The target is a protein adenylyltransferase from Methanobrevibacter.

Target sequence: MNRKEIAIDFANSLNHPEIEKIILFGSVARGDDTEDSDIDVIIFVANERDEFKINDDVYTKVMDIVCNNMEYISAKIININHYNKYKHNAFYSNVDKEGVILA

Starting nanobody, numbered sequentially along the chain: QVQLVESGGGSVQAGGSLRLSCAASGSISGIMIMGWYRQAPGKQRELVAAIDPGGETTYADFVKGRFTISRDNAKNTVYLQMNSLKPEDTAVYYCKAFELDPSGRLVRGAYWGQGTQVTVSS

The two are predicted to dock like this:
């Protein structure tokens, strides 16, 4: 299973109404990843406190991928208000340019 | 901090067997998740098999029961027993590992071995 397929399966395994969207970014999204690359993912939630509701499940799913696929998903949980406030910073600008929305 | 050394590669006839070993050494502070990849000429590396600290295993579909991954936790070593080898199994075989801290979190990105050549002639 390739890294994009792994990222899609990971995103589809997260059944939480608090999640607004999930974006693949970084080298896998660009298509220039190497053997040493992580799979970079942002999980957007509506509110900062919603992060705590999903954190344990996200970590469990990340570890499932390590054990089953020997890949590491570097998952960041970010509230959408923080993104909207700081959306022009270098990090979010790169996410906007190269990111792939995961279903 | 952690070094992985593969051994046991070589040349065999189709239908033959080989046993690969990967020894982890250095400053190992936690539990290792270990696996094998292979890379045939002109192809991408692909997962062959993985084993977690509890001994649960995962195999690629092309293995079809021909290979068995196992581990010896006392030696920090993982093995790949390869039976019924085919010419399409010819590749460099790489060991990959992740280290977990005592709380079960990943310590760093993956460690890779240098690779060991497996050649299967018809």
């Amino acid at each position: 299973m390739n890294r994009k397929e792994i990222a899609i399966d990971f995103a589809n395994s997260l059944n939480h109404p608090e999640i607004e969207k999930i974006i693949l970014f970084g080298s896998v999204a660009r298509g220039d990843d190497t053997e040493d690359s992580d799979i970079d993912v942002i999980i957007f939630v509506a509110n900062e406190r919603d992060e705590f509701k999903i954190n344990d499940d996200v970590y469990t799913k990340v570890m499932d991928i390590v054990c089953n696929n020997m890949e590491y998903i570097s998952a960041k949980i970010i509230n959408i208000n923080h993104y909207n406030k700081y959306k022009h910073n270098a990090f979010y600008s790169n996410v906007d340019k190269e990111g792939v929305i995961l279903a | 901090q952690v070094q992985l050394v593969e051994s046991g590669g070589g040349s065999v006839q189709a239908g033959g067997s080989l046993r690969l070993s990967c020894a982890a050494s250095g400053s190992i502070s936690g539990i290792m998740i270990m696996g094998w990849y292979r890379q045939a000429p002109g192809k991408q590396r692909e997962l062959v098999a993985a084993i977690d600290p509890g001994g649960e295993t995962t195999y690629a579909d092309f293995v079809k029961g021909r290979f068995t991954i196992s581990r010896d936790n006392a030696k920090n070593t993982v093995y790949l027993q390869m039976n019924s080898l085919k010419p399409e199994d010819t590749a460099v075989y790489y060991c990959k590992a992740f280290e977990l801290d005592p709380s079960g979190r990943l310590v760093r990105g993956a460690y890779w071995g240098q690779g060991t050549q497996v050649t299967v002639s018809s």

All structures and binding effects here are computed predictions, not measurements.

## Design 1: L106->G

The predicted effect of L106->G on binding is favorable. In the nanobody's CDR3, leucine rests against target V66 and Y72, whereas glycine only grazes M63 and Y72. The neighboring binder residue V107 takes over leucine's contacts, suggesting that glycine lets the loop settle differently. This design becomes the current lead.

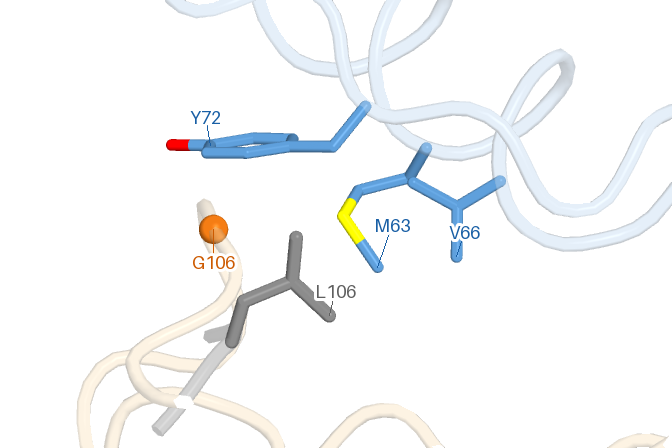
L106->G near target M63, V66 and Y72, with the old side chain in gray, the new residue in orange and target residues in blue. The close-ups each come from a single predicted structure, whose polar contacts are dashed; the text counts only contacts that most of the models share.

## Design 2: T58->H/S103->T

With T58->H/S103->T, predicted binding holds steady versus the current lead. In CDR2, T58 only brushes target C67 and N68, while histidine lies against N68 and hydrogen-bonds to its backbone. CDR3 position 103 makes no lasting contact either way. The extra bond brings no evident net benefit, and neither substitution is kept.

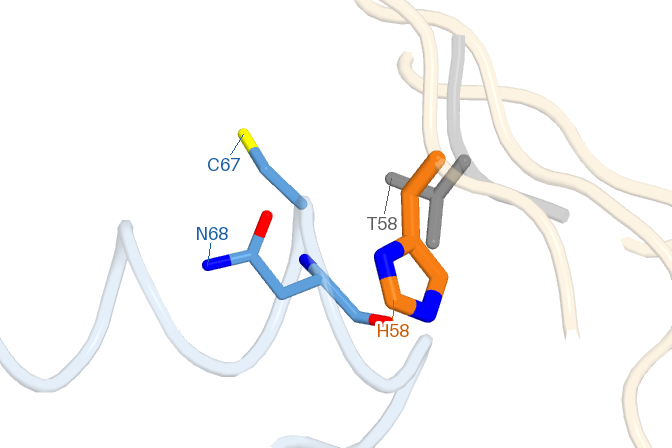
T58->H beside target C67 and N68.

## Design 3: F98->Y/G106->F

Relative to the current lead, F98->Y/G106->F makes the modelled interaction weaker. In CDR3, tyrosine keeps F98's contacts and adds hydrogen bonds to the target backbone at M70 and Y72. F106 covers target V62, M63, V66 and Y72, but binder V107 loses its hold on V66 and Y72. Restoring bulk at 106 may undo the arrangement glycine allowed, though either substitution could be responsible.

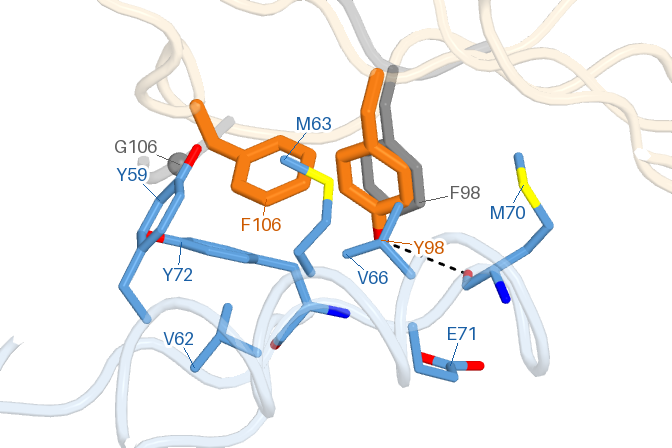
F98->Y/G106->F among target V62, M63, V66, M70 and Y72.

## Design 4: D52->E/F98->R

The computed effect of D52->E/F98->R on binding is unfavorable. In CDR2, the longer glutamate makes fuller contact with target C67. R98 forms a salt bridge with target D38 and still touches M70, but gives up phenylalanine's contacts with V66, E71 and Y72. The new charge pair may be poor compensation for that lost packing.

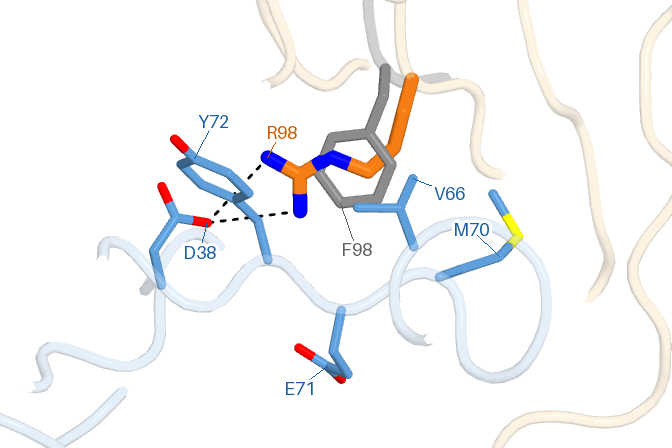
F98->R with target D38, V66, M70, E71 and Y72.

## Design 5: F98->L/V107->F

With F98->L/V107->F, predicted binding improves over the current lead. L98 retains target V66, M70 and E71 but releases Y72. At binder position 107, valine touched target V66 and Y72, and the new ring spans Y72 and D38. Plausibly, a smaller residue at 98 complements a larger one at 107.

Elsewhere, binder R45 gains a salt bridge to target E35 and binder T58 bonds to the backbone of target C67, while binder W112 loses its bond to target D36. Both substitutions carry forward.

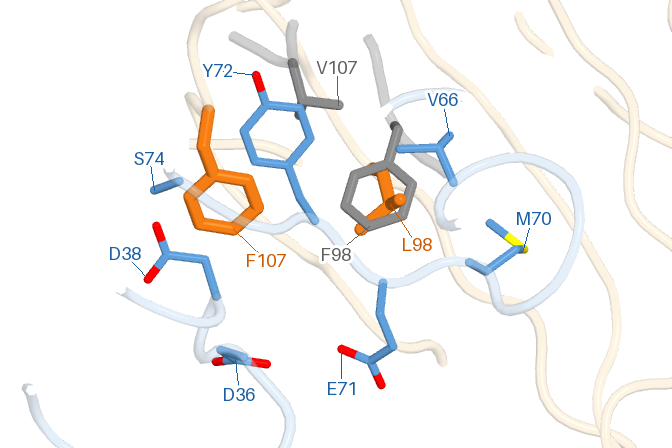
F98->L/V107->F against target D38, V66, M70, E71 and Y72.

## Design 6: M34->Y/A50->I

Relative to the current lead, M34->Y/A50->I makes the predicted interaction stronger. In CDR2, A50 reaches only target M70, while isoleucine extends across C67, N68, N69 and M70 at the end of a helix. CDR1 position 34 hardly touches that methionine before or after, though binder I33 now does. Better filling by isoleucine is the likelier explanation, but the substitutions are not tested separately here. Both join the lead.

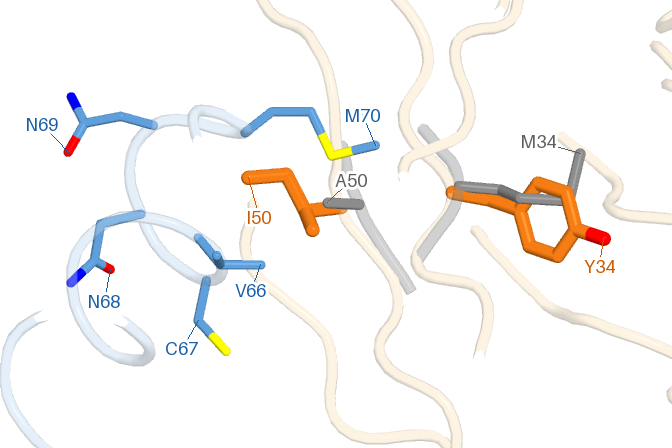
M34->Y/A50->I beside the target stretch from V66 to M70.

## Design 7: A97->W/R105->S

The predicted effect of A97->W/R105->S on binding is strongly unfavorable. In CDR3, R105 pairs with target D56 and lies against Y59. Serine loses both contacts and instead bonds through its backbone to target Y72. A97 just skims target M70, and tryptophan finds no stable contact. The lost salt bridge, poorly accommodated bulk or both could explain the drop.

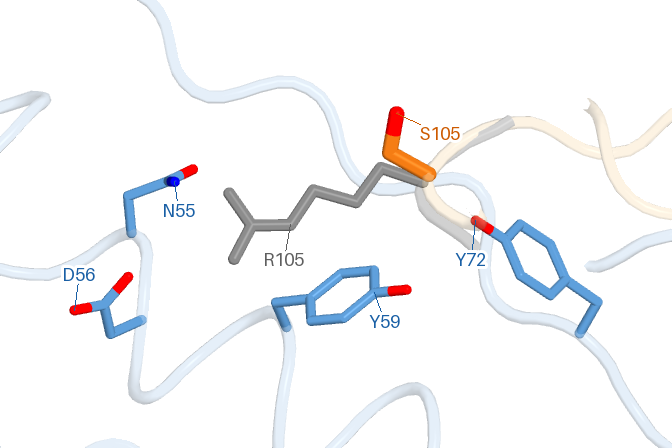
R105->S with target N55, D56, Y59 and Y72.

## Design 8: A110->P

With A110->P, computed binding deteriorates versus the current lead. Either residue at this CDR3 position touches target D36, but other contacts shift. Binder R45 and K96 lose their salt bridges to target E35 and E71, respectively, despite some new packing nearby. Proline's restricted backbone may reshape the loop enough to separate these pairs.

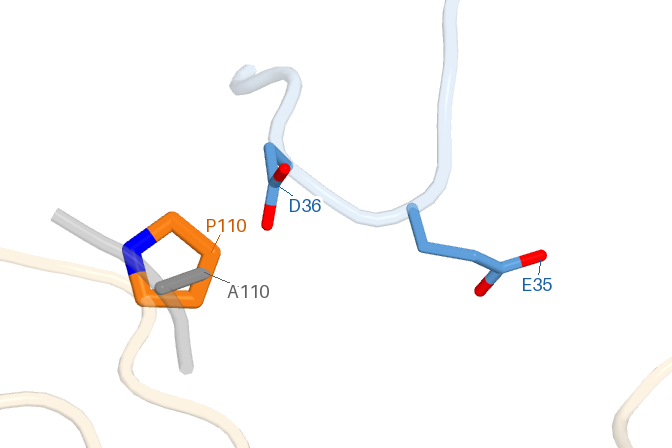
A110->P next to target E35 and D36.

## Design 9: I50->Y

Relative to the current lead, I50->Y makes the modelled interaction much weaker. Tyrosine keeps target C67 and M70 but loses N68 and N69. Binder L47 also leaves target N69, and binder T58 loses its bond to target C67. A long, flat ring seems to fit this helix end less well than a compact, branched side chain.

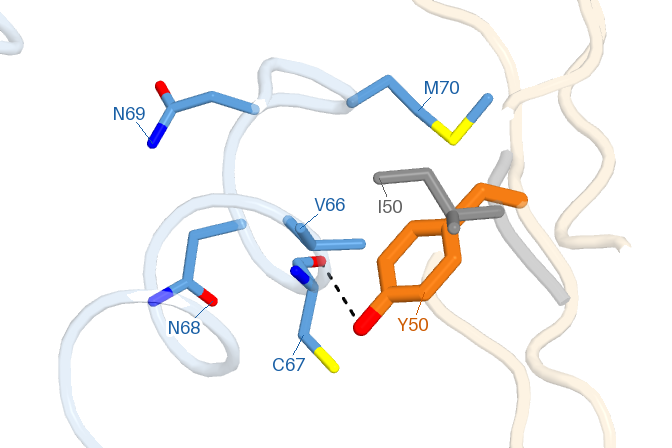
I50->Y alongside target C67, N68, N69 and M70.

## Design 10: I33->R/T58->S

The expected effect of I33->R/T58->S on binding is strongly unfavorable. In CDR1, I33 touches target V66 and M70, while arginine retains only V66. S58 loses threonine's hydrogen bond to the backbone of target C67, and binder Y37, L47 and I50 also shed contacts. Placing a charge against a hydrophobic patch is probably costly, although the serine may share the blame.

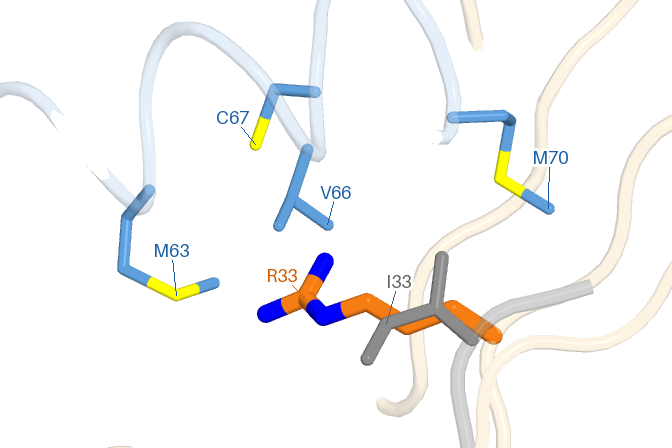
I33->R facing target M63, V66, C67 and M70.

## Design 11: Y34->V/K96->R

With Y34->V/K96->R, predicted binding falls below that of the current lead. In CDR3, K96 packs against target M70, bonds to its backbone and pairs with E71, while sitting near the like-charged R3. Arginine preserves all this and adds a bond to the backbone of target E35. Position 34 stays marginal, yet binder I33 loses target M70 and binder L98 loses target V66. The direct contacts don't explain the decline, so the cost may be indirect.

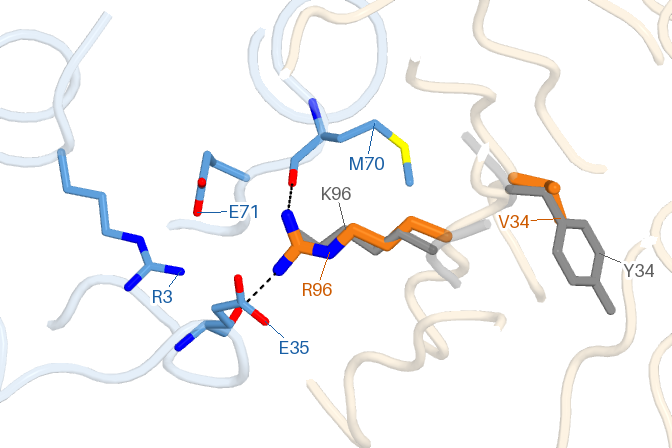
Y34->V/K96->R with target R3, E35, M70 and E71.

## Design 12: I50->A/L98->F

Relative to the current lead, I50->A/L98->F makes the computed interaction much weaker. Both substitutions restore starting residues. F98 regains target Y72, but A50 loses target C67, N68 and N69, keeping only M70. Binder T58 also loses its hydrogen bond. This fits an important role for I50, though F98 might also sit poorly alongside binder F107.

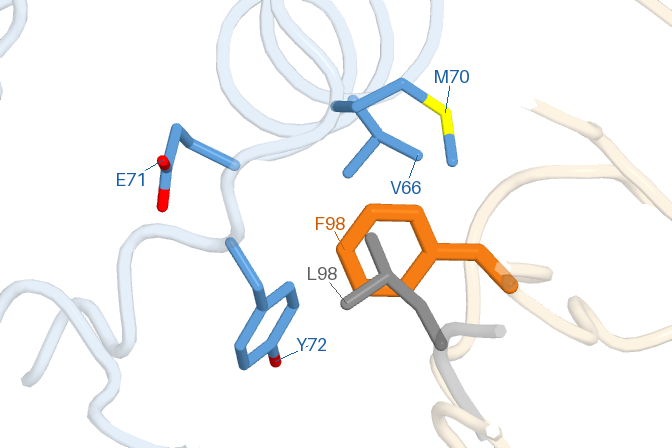
L98->F against target V66, M70, E71 and Y72.

## Design 13: I50->K

The predicted effect of I50->K on binding is strongly unfavorable. Like tyrosine, lysine holds target C67 and M70 but misses N68 and N69, and binder L47 and T58 again lose contacts. Small, aromatic and charged alternatives all cover less of this stretch, suggesting that isoleucine's shape matters along with its hydrophobicity.

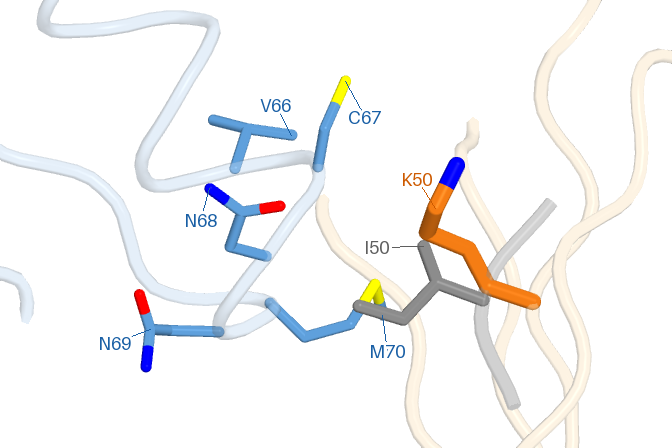
I50->K near target C67, N68, N69 and M70.

## Design 14: G106->R/F107->A

With G106->R/F107->A, modelled binding deteriorates sharply versus the current lead. In the lead, G106 bonds through its backbone to target Y72, and arginine preserves that bond. A107 still touches target Y72 but no longer reaches D38, while binder K96 and L98 both lose target E71. Removing the ring, giving up glycine's flexibility or both may unsettle CDR3.

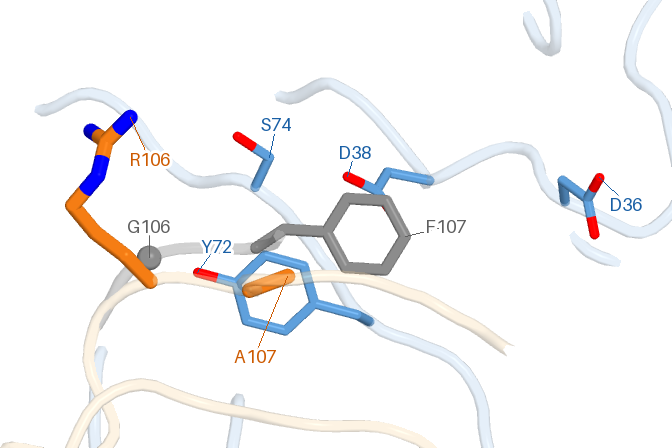
G106->R/F107->A with target D36, D38, Y72 and S74.

## Design 15: G35->F

Relative to the current lead, G35->F makes the predicted interaction much weaker. This CDR1 glycine lies just within reach of target M70. With phenylalanine, the nanobody cannot be placed reliably on the target, so there are no new contacts to interpret. There may simply be no room for a ring.

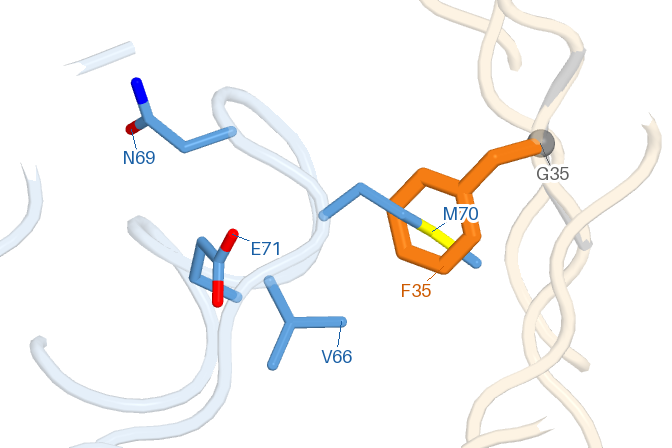
G35->F laid onto the earlier design's pose, near target V66, N69, M70 and E71.

## Design 16: A97->V

The computed effect of A97->V on binding is essentially neutral. Alanine and valine both make only glancing contact with target M70, so the modest extra bulk appears tolerated but unproductive. The lead keeps alanine.

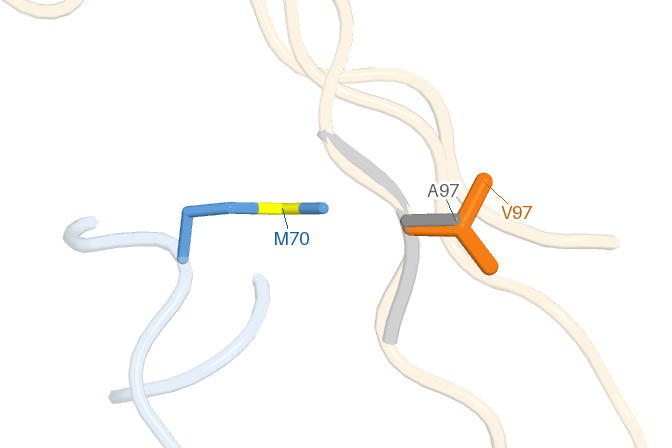
A97->V near target M70.

## Design 17: K96->F/R105->W

With K96->F/R105->W, predicted binding drops far below that of the current lead, and the nanobody adopts a different pose. F96 touches target V66 and M70, without lysine's salt bridge to E71 or hydrogen bond to M70. W105 meets target F52 and N55 in place of D56 and Y59. The two charged side chains probably help set an orientation that the aromatic pair cannot maintain.

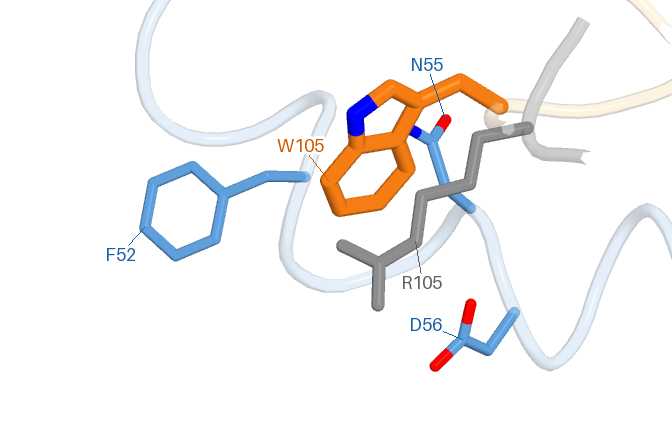
R105->W with target F52, N55 and D56, with the old binder laid onto the new pose.

## What this target wants

The best design overall is design 6, which carries M34->Y/A50->I/F98->L/L106->G/V107->F. It is predicted to bind far better than the starting nanobody, with a confidently modelled interface.

Final sequence: QVQLVESGGGSVQAGGSLRLSCAASGSISGIMIYGWYRQAPGKQRELVAIIDPGGETTYADFVKGRFTISRDNAKNTVYLQMNSLKPEDTAVYYCKALELDPSGRGFRGAYWGQGTQVTVSS

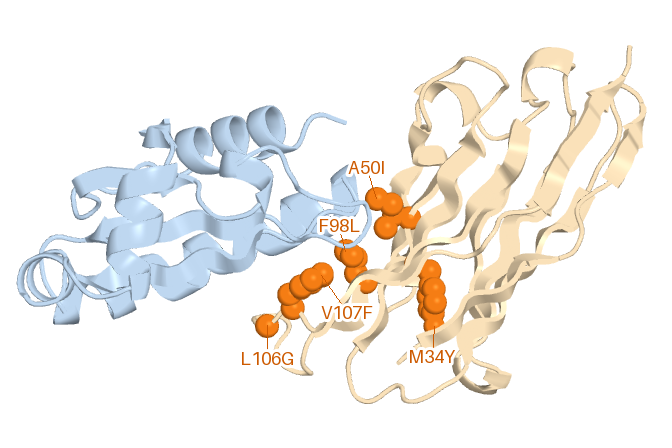
The final complex, with the target in pale blue, the binder in pale orange and side chains that differ from the start as orange spheres.

The predictions favor a close hydrophobic fit around target V66 and M70, supplied by binder I33, Y37, I50 and L98. The evidence is clearest at position 50, where branched isoleucine follows the helix end. Near target Y72, they favor glycine at binder position 106 and phenylalanine at 107, paired with leucine at 98.

Around this core, the favored design matches positive side chains to the target's acidic ones: binder R45 with target E35, binder K96 with target E71, and binder R105 with target D56. Binder T58 adds a hydrogen bond to the target backbone.

On the binder, the predictions argue against tyrosine or lysine at 50, a bulky ring at 35 and proline at 110. Paired substitutions also caution against charge at 33 or 98, shrinking 107 and removing the charges at 96 and 105. An added contact is most promising when it leaves the surrounding fit intact.